The target is an ArnR1-like winged helix-turn-helix domain-containing protein from a Nitrososphaeraceae archaeon.

Target sequence: MEVPGKHVKIIRHRGPHRENYEIVNDILQFVASKYNCNRAEVTFAASLTYGQQKRYMGFLTHMGLILISSESDYFKGYEISQLGRKYLQVFAEIEDDLRPAG

Starting nanobody binder, numbered sequentially along the chain: QVQLQESGGGLVQAGGSLRLSCAASGSGFIFPSMGWYRQAPGKEREFVATIDLVGSTSYADSVKGRFTISRDNAKNTVYLQMNSLKPEDTAVYYCAVSAFNPRDIFNPKTYWGQGTQVTVSS

Backbone model:
Amino acid sequence: MEVPGKHVKIIRHRGPHRENYEIVNDILQFVASKYNCNRAEVTFAASLTYGQQKRYMGFLTHMGLILISSESDYFKGYEISQLGRKYLQVFAEIEDDLRPAG
Amino acid sequence: QVQLQESGGGLVQAGGSLRLSCAASGSGFIFPSMGWYRQAPGKEREFVATIDLVGSTSYADSVKGRFTISRDNAKNTVYLQMNSLKPEDTAVYYCAVSAFNPRDIFNPKTYWGQGTQVTVSS
Repeated sequence: MEVPGKHVKIIRHRGPHRENYEIVNDILQFVASKYNCNRAEVTFAASLTYGQQKRYMGFLTHMGLILISSESDYFKGYEISQLGRKYLQVFAEIEDDLRPAG
Repeated sequence: QVQLQESGGGLVQAGGSLRLSCAASGSGFIFPSMGWYRQAPGKEREFVATIDLVGSTSYADSVKGRFTISRDNAKNTVYLQMNSLKPEDTAVYYCAVSAFNPRDIFNPKTYWGQGTQVTVSS
């Protein structure tokens, strides 16, 4: 990787690198905020790549953190489960404990 | 680290009752499922009962109607109320919990207690 323009700082904006638990938190925050949201809405709100969308939506459904609230040939809607709400609660407690005081 | 503290075992007459408790601890851990297994001398460990976070339960046929599993989610504690005890209920009872931490959600694990002896005399 080259650093072109070392004497002139060119800020190339890149998407944030997120840990798995941050991606899960972002997904669950959105699914909790909008009943019966669809996969495209989740993908946009949580800034998911295609690979992340497949991996995480499948995993979260399998583990029971999100539930399918409605489904047809053309639509699949999601809602958060009680386990998903517990995840958000614990994540917030852990994140708050790790927050730098200054 | 997840740690399990079991209590409530002992010696009881047939027809009697005991209540087992198991408190799960571990900073940042979530316990989706908690339950009880038992092992009599010379036998394989067998399922007794399980309960999930929303209170949905399952029981082995041999204990259905006599044992009641419950949980206190605020204390991460699971209970097994054992009524109408029979000598064949004599075993070491093990608490089992599934657990994950949000930081390691792809790696949930099952944790086992040390076991508590239940002896039912005739």

Every structure here, and every gain, loss or tie in binding, was computed rather than measured.

The first variant, F100M+P102I, changed the binder's CDR3 loop, where Phe100 lay against target Leu83 and Tyr87, and Pro102 against target Tyr87, Val90 and Ile94. Carrying both substitutions, the nanobody was predicted to bind more strongly than the starting design, and it became the parent for further changes. Met100 met target Met63 instead, Ile102 kept proline's partners and added target Phe91, and binder Ile30 gained target Leu83. Isoleucine may have filled this hydrophobic helix face better, though either substitution could have been responsible.

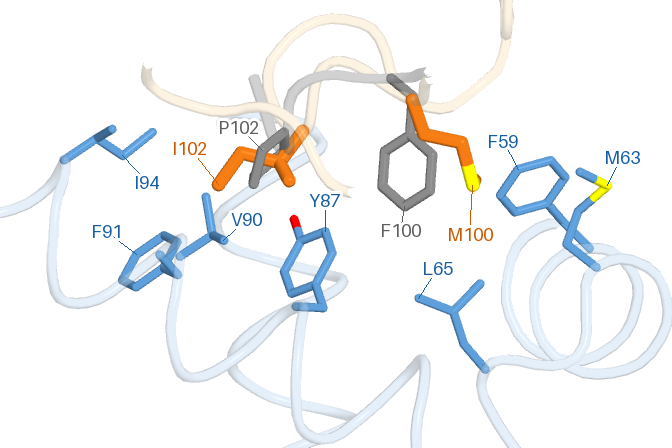
F100M+P102I, with old side chains gray, new ones orange and target residues, including Met63, Tyr87 and Phe91, blue. Here and below, any dashes link polar atoms that lie close in one sampled model; the discussion ignores those that don't recur across predictions.

R103S+F106Y replaced CDR3 Arg103, which rested on target Leu98, and Phe106, which sat among target Asn20, Arg55, Tyr56 and Phe59. Computed against the parent, the outcome was strongly negative for binding. Ser103 only grazed target Tyr21, and Tyr106 lost target Arg55 and Tyr56. Serine probably lacked reach, and tyrosine's hydroxyl may have fitted poorly.

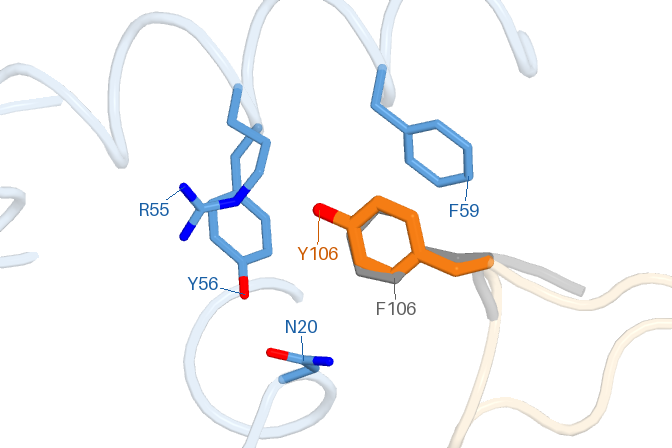
F106Y beside target Asn20, Arg55, Tyr56 and Phe59.

V54A+I105R altered CDR2 Val54, which touched target Gln82, and CDR3 Ile105, which touched target Phe59 and Tyr87. For this binder, the pair was predicted to hinder binding severely. Neither new residue could be placed reliably, so contacts offered no explanation. Burying a charge where isoleucine had met aromatic rings may have been costly.

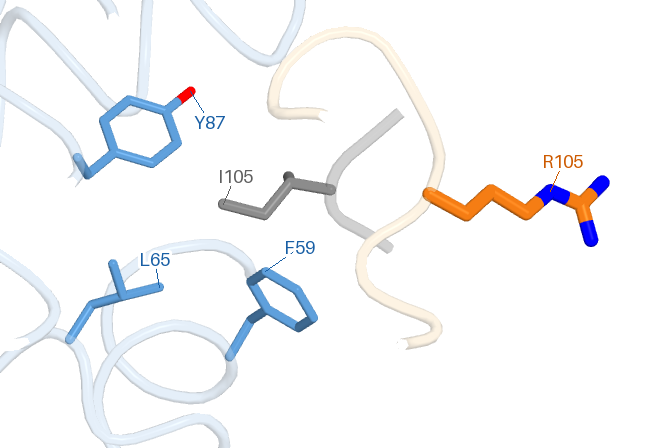
I105R near target Phe59, Leu65 and Tyr87.

G28R+F106M changed CDR1 Gly28, which skimmed target Val90 and Ile94, and binder Phe106 in its site around target Tyr56. With these substitutions, the nanobody was expected to be a weaker binder than the parent. Arg28 settled on target Ile94, and binder Met100 and Pro108 gained contacts, but Met106 held only target Tyr56 and Phe59. Losing the broad ring probably outweighed those gains.

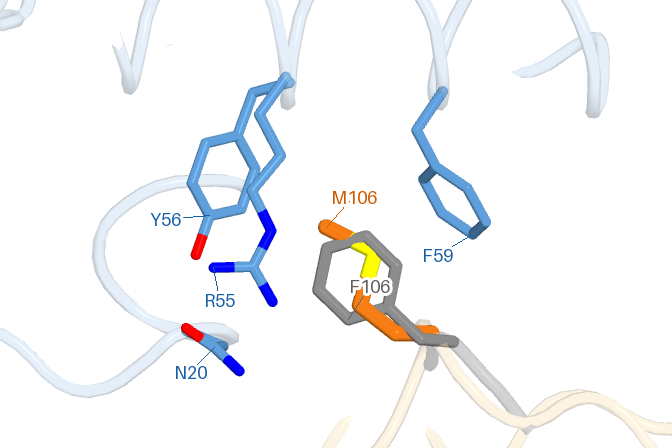
F106M among target Asn20, Arg55, Tyr56 and Phe59.

L53A+S98T involved CDR2 Leu53, which leaned on target Leu83, and CDR3 Ser98, which had no consistent partner on the target. The computed effect on binding was positive, and this variant became the parent. Ala53 still reached target Leu83, while Thr98 stayed out of contact. Binder Asn73, in the framework, gained a hydrogen bond to target Gln82. Binder Met100 and Pro108 picked up target Leu65 and Met63 respectively, although binder Ile105 left target Tyr87. A smaller residue at 53 may have let the nanobody seat better.

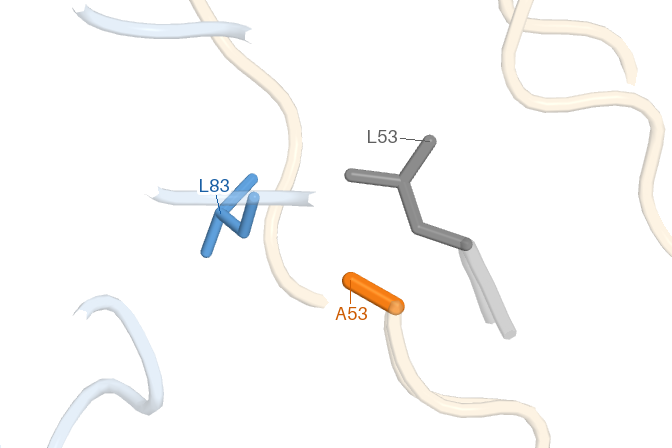
L53A next to target Leu83.

P32I+A53L replaced CDR1 Pro32, which contacted target Met63 and Leu83, and restored the binder's leucine at 53, beside that same Leu83. The combination hindered predicted binding. Ile32 merely brushed proline's partners, while Leu53 retained target Leu83. Despite gains elsewhere, binder Met100 lost target Met63 and Leu65, suggesting that added bulk had shifted the neighboring loops.

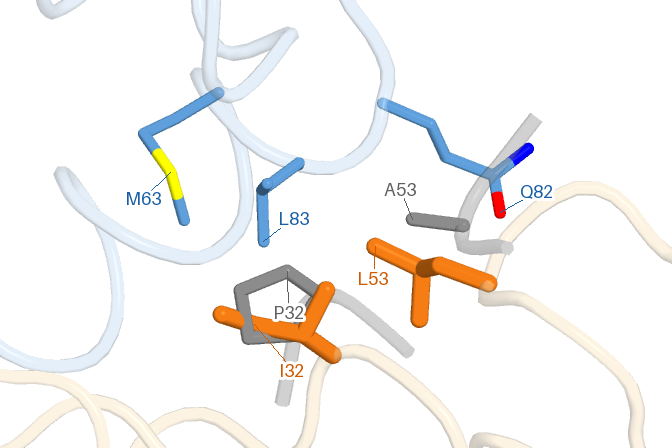
P32I+A53L with target Met63, Gln82 and Leu83.

V54D+S58N changed two CDR2 residues that made no lasting target contact in the current parent. Carrying them, the nanobody was predicted to be a stronger binder, and both were carried forward. Asp54 lightly touched target Leu67, Ser81 and Gln82, Asn58 remained unengaged, and binder Ile105 traded target Asn20 for Tyr87. A polar residue may suit the edge near position 54, but such faint contacts did not clearly explain the gain.

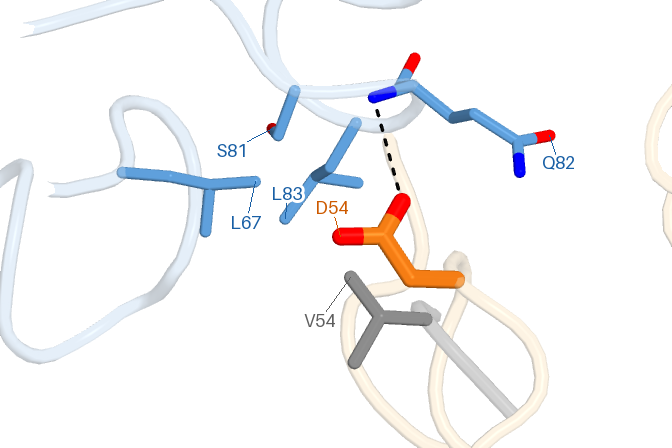
V54D near target Leu67, Ser81, Gln82 and Leu83.

F31L+F106Y paired a change at CDR1 Phe31, which grazed target Leu83, with one at binder Phe106, still among target Asn20, Arg55, Tyr56 and Phe59. Relative to the parent, the computed result was negative for binding. Leu31 remained peripheral, Tyr106 again lost target Arg55 and Tyr56, and binder Asn73 lost its hydrogen bond. Seeing tyrosine shed the same contacts twice suggested that the site accommodated its hydroxyl poorly.

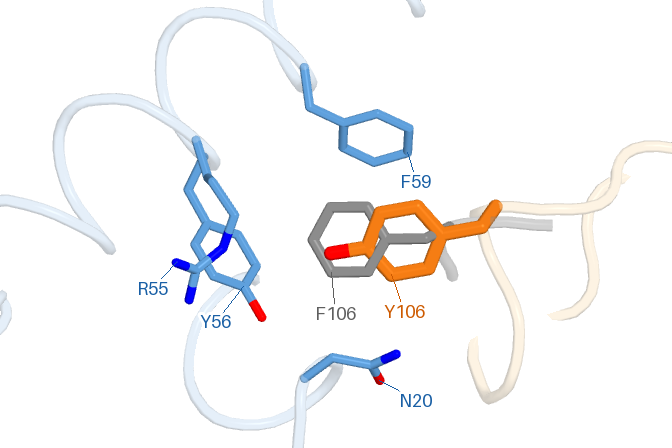
F106Y with target Asn20, Arg55, Tyr56 and Phe59.

F29Y+I105Y replaced CDR1 Phe29, in slight contact with target Val90, and CDR3 Ile105, which lay against target Val24 and Tyr87. For this binder, the tyrosines greatly hindered modelled binding. Tyr29 changed little, but Tyr105 moved to target Asn20 and hydrogen-bonded to target Arg55, which binder Phe106 no longer touched. The new bond apparently could not repay the lost hydrophobic packing.

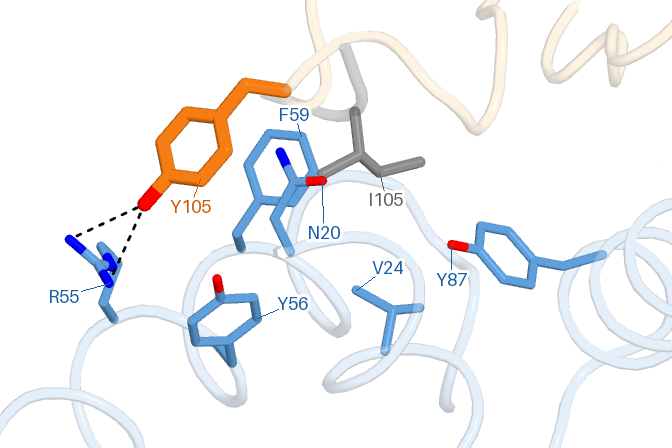
I105Y amid target residues including Asn20, Val24, Arg55 and Tyr87.

D54H+R103M altered binder Asp54, which brushed target Leu67, Ser81 and Gln82, and binder Arg103, which rested on target Leu98. The resulting nanobody was predicted to bind more weakly than the parent. His54 only skimmed target Leu67, and Met103 switched to target Tyr21. Losing either charge, or the packing on target Leu98, could have mattered.

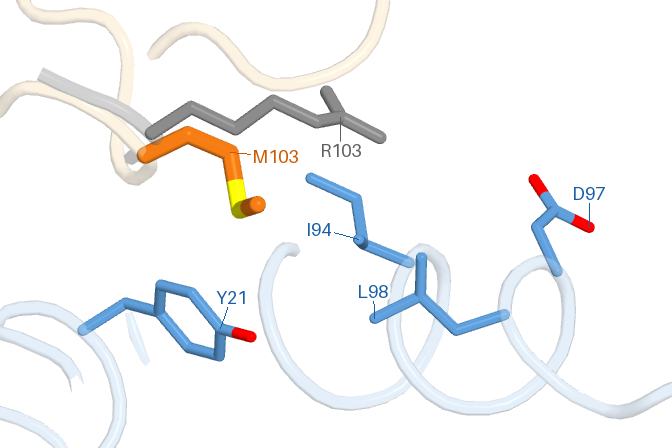
R103M near target Tyr21, Ile94, Asp97 and Leu98.

F29N+I30L changed adjacent CDR1 residues: Phe29 grazed target Val90, while Ile30 nestled among target Leu83, Lys86, Tyr87 and Val90. The computed comparison with the parent came out negative for binding. Both new residues kept the same partners, leaving the decline unexplained by contacts. Isoleucine's branching or phenylalanine's bulk may have helped shape the loop.

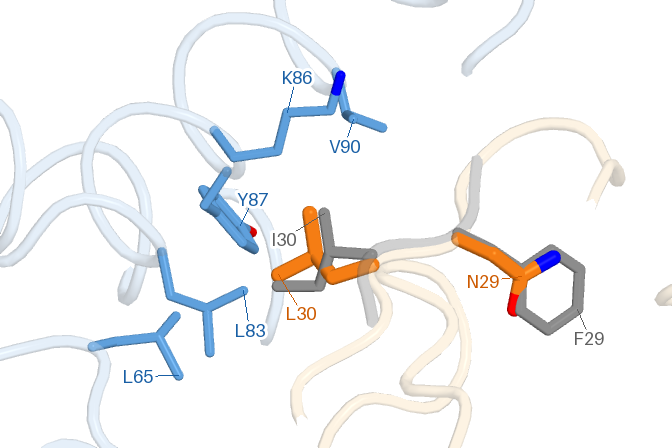
F29N+I30L beside target residues including Leu83, Lys86, Tyr87 and Val90.

A53V+I102A enlarged binder Ala53, next to target Leu83, and shortened binder Ile102, which by then touched target Tyr87, Val90, Phe91 and Leu98. These substitutions were predicted to hinder binding sharply. Val53 added target Gln82, but binder Asn73 lost its hydrogen bond there. Ala102 retained only target Tyr87, through packing and a backbone hydrogen bond. A methyl group was probably too small to cover the hydrophobic patch.

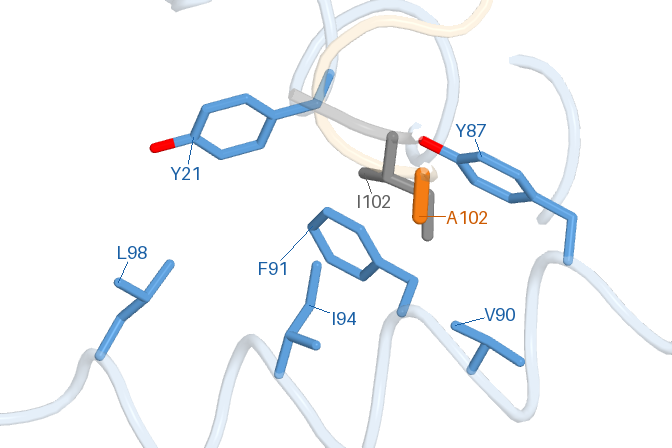
I102A facing target residues including Tyr87, Val90, Phe91 and Leu98.

I102N+F106N exchanged CDR3 Ile102, on the patch around target Val90 and Phe91, and Phe106, in the site around target Tyr56 and Phe59. Carrying both asparagines, the nanobody was expected to bind far more weakly than the parent. No dependable bound arrangement emerged for either. Small polar amides were presumably poor replacements for large nonpolar surfaces.

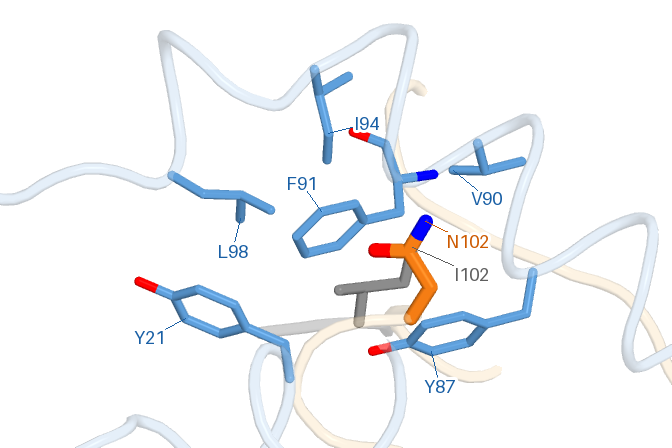
I102N, laid onto the parent's pose, near target residues including Tyr87, Val90 and Phe91.

I30W+P32L enlarged CDR1 Ile30, which lay along the target helix from Leu83 to Val90, and Pro32, which met target Met63 and Leu83. Computed against the parent, the effect on binding was heavily negative. The placement of both new residues was uncertain, so crowding against the helix was only a plausible guess.

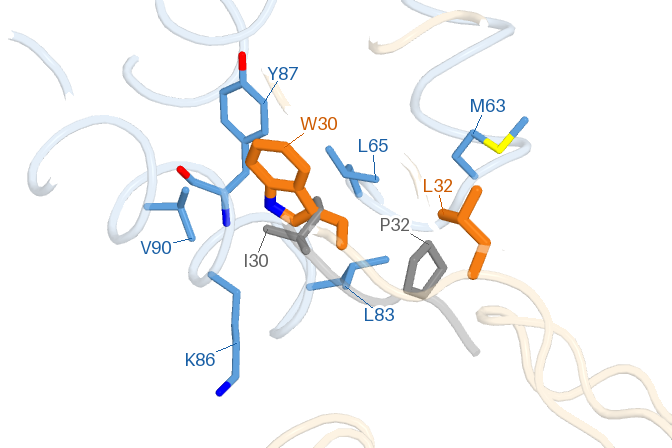
I30W+P32L with target residues including Met63, Leu83, Tyr87 and Val90.

A53P+I102D changed binder Ala53, on target Leu83, and binder Ile102, on target Tyr87, Val90, Phe91 and Leu98. For this binder, the pair greatly hindered predicted binding. Neither replacement had a trustworthy position. Aspartate would probably pay to shed water against this nonpolar patch, and proline may have strained CDR2.

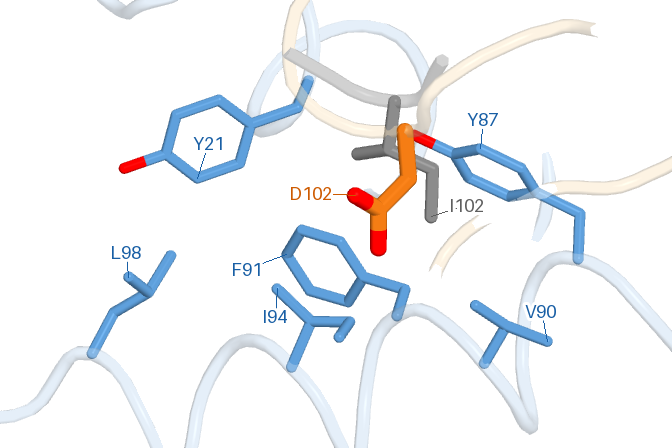
I102D near target residues including Tyr87, Val90, Phe91 and Leu98.

F31V+D54Q replaced two lightly engaged binder residues, Phe31 near target Leu83 and Asp54 near target Leu67, Ser81 and Gln82. With these substitutions, the nanobody was predicted to bind about as well as the parent, which was retained. Val31 stayed marginal, while Gln54 lay against target Ser81 and Gln82 and hydrogen-bonded to the latter's backbone. Binder Arg103 also bonded to the backbone of target Asp97. Such bonds may add little when they merely replace bonds to water.

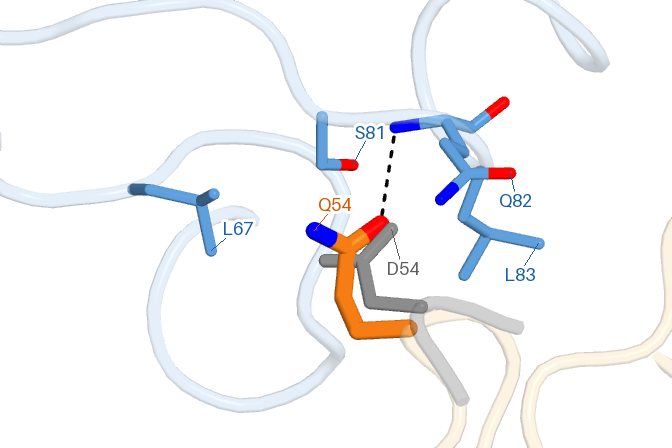
D54Q beside target Leu67, Ser81, Gln82 and Leu83.

I30A+F106L trimmed binder Ile30, among target Leu83, Lys86, Tyr87 and Val90, and binder Phe106, among target Asn20, Arg55, Tyr56 and Phe59. The computed outcome against the parent was strongly negative for binding. Leu106 kept all of phenylalanine's partners, whereas Ala30 only brushed target Leu83. That pointed toward lost packing at position 30, although leucine may have contributed.

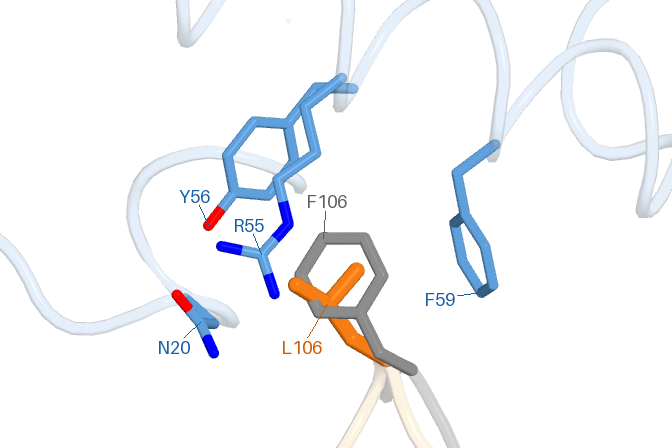
F106L among target Asn20, Arg55, Tyr56 and Phe59.

The best design overall carried L53A+V54D+S58N+S98T+F100M+P102I and was predicted to bind far better than the starting nanobody, with a confidently modelled interface.

Final sequence: QVQLQESGGGLVQAGGSLRLSCAASGSGFIFPSMGWYRQAPGKEREFVATIDADGSTNYADSVKGRFTISRDNAKNTVYLQMNSLKPEDTAVYYCAVTAMNIRDIFNPKTYWGQGTQVTVSS

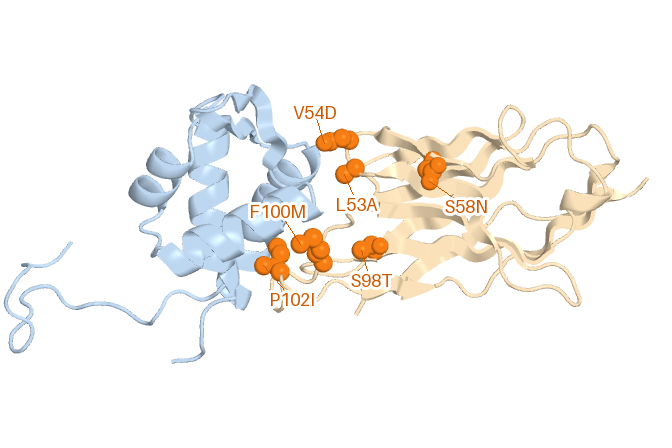
The whole final complex, with the target pale blue, the binder pale orange and side chains that differ from the start as orange spheres.

The predictions favored well-fitted hydrophobic side chains against the target's helices, though paired substitutions left each single-position preference an inference. Binder Ile30 and Ile102 supplied branched aliphatic groups along the helix from target Leu83 to Leu98. Binder Ile105 bridged target Val24 and Tyr87, and binder Phe106 set a plain aromatic ring among target Asn20, Arg55, Tyr56 and Phe59. Binder Pro32, Met100 and Pro108 covered the area around target Met63. Toward the edges, the favored binder had a small residue at 53, a polar one such as aspartate or glutamine at 54, Arg103 on target Leu98, and Asn73 bonded to target Gln82.

The predictions argued against charged or polar replacements at binder positions 102, 105 and 106, shrinking 30 or 102, giving up the ring at 106, and adding bulk at 30, 32 or 53. They favored preserving hydrophobic packing over adding hydrogen bonds.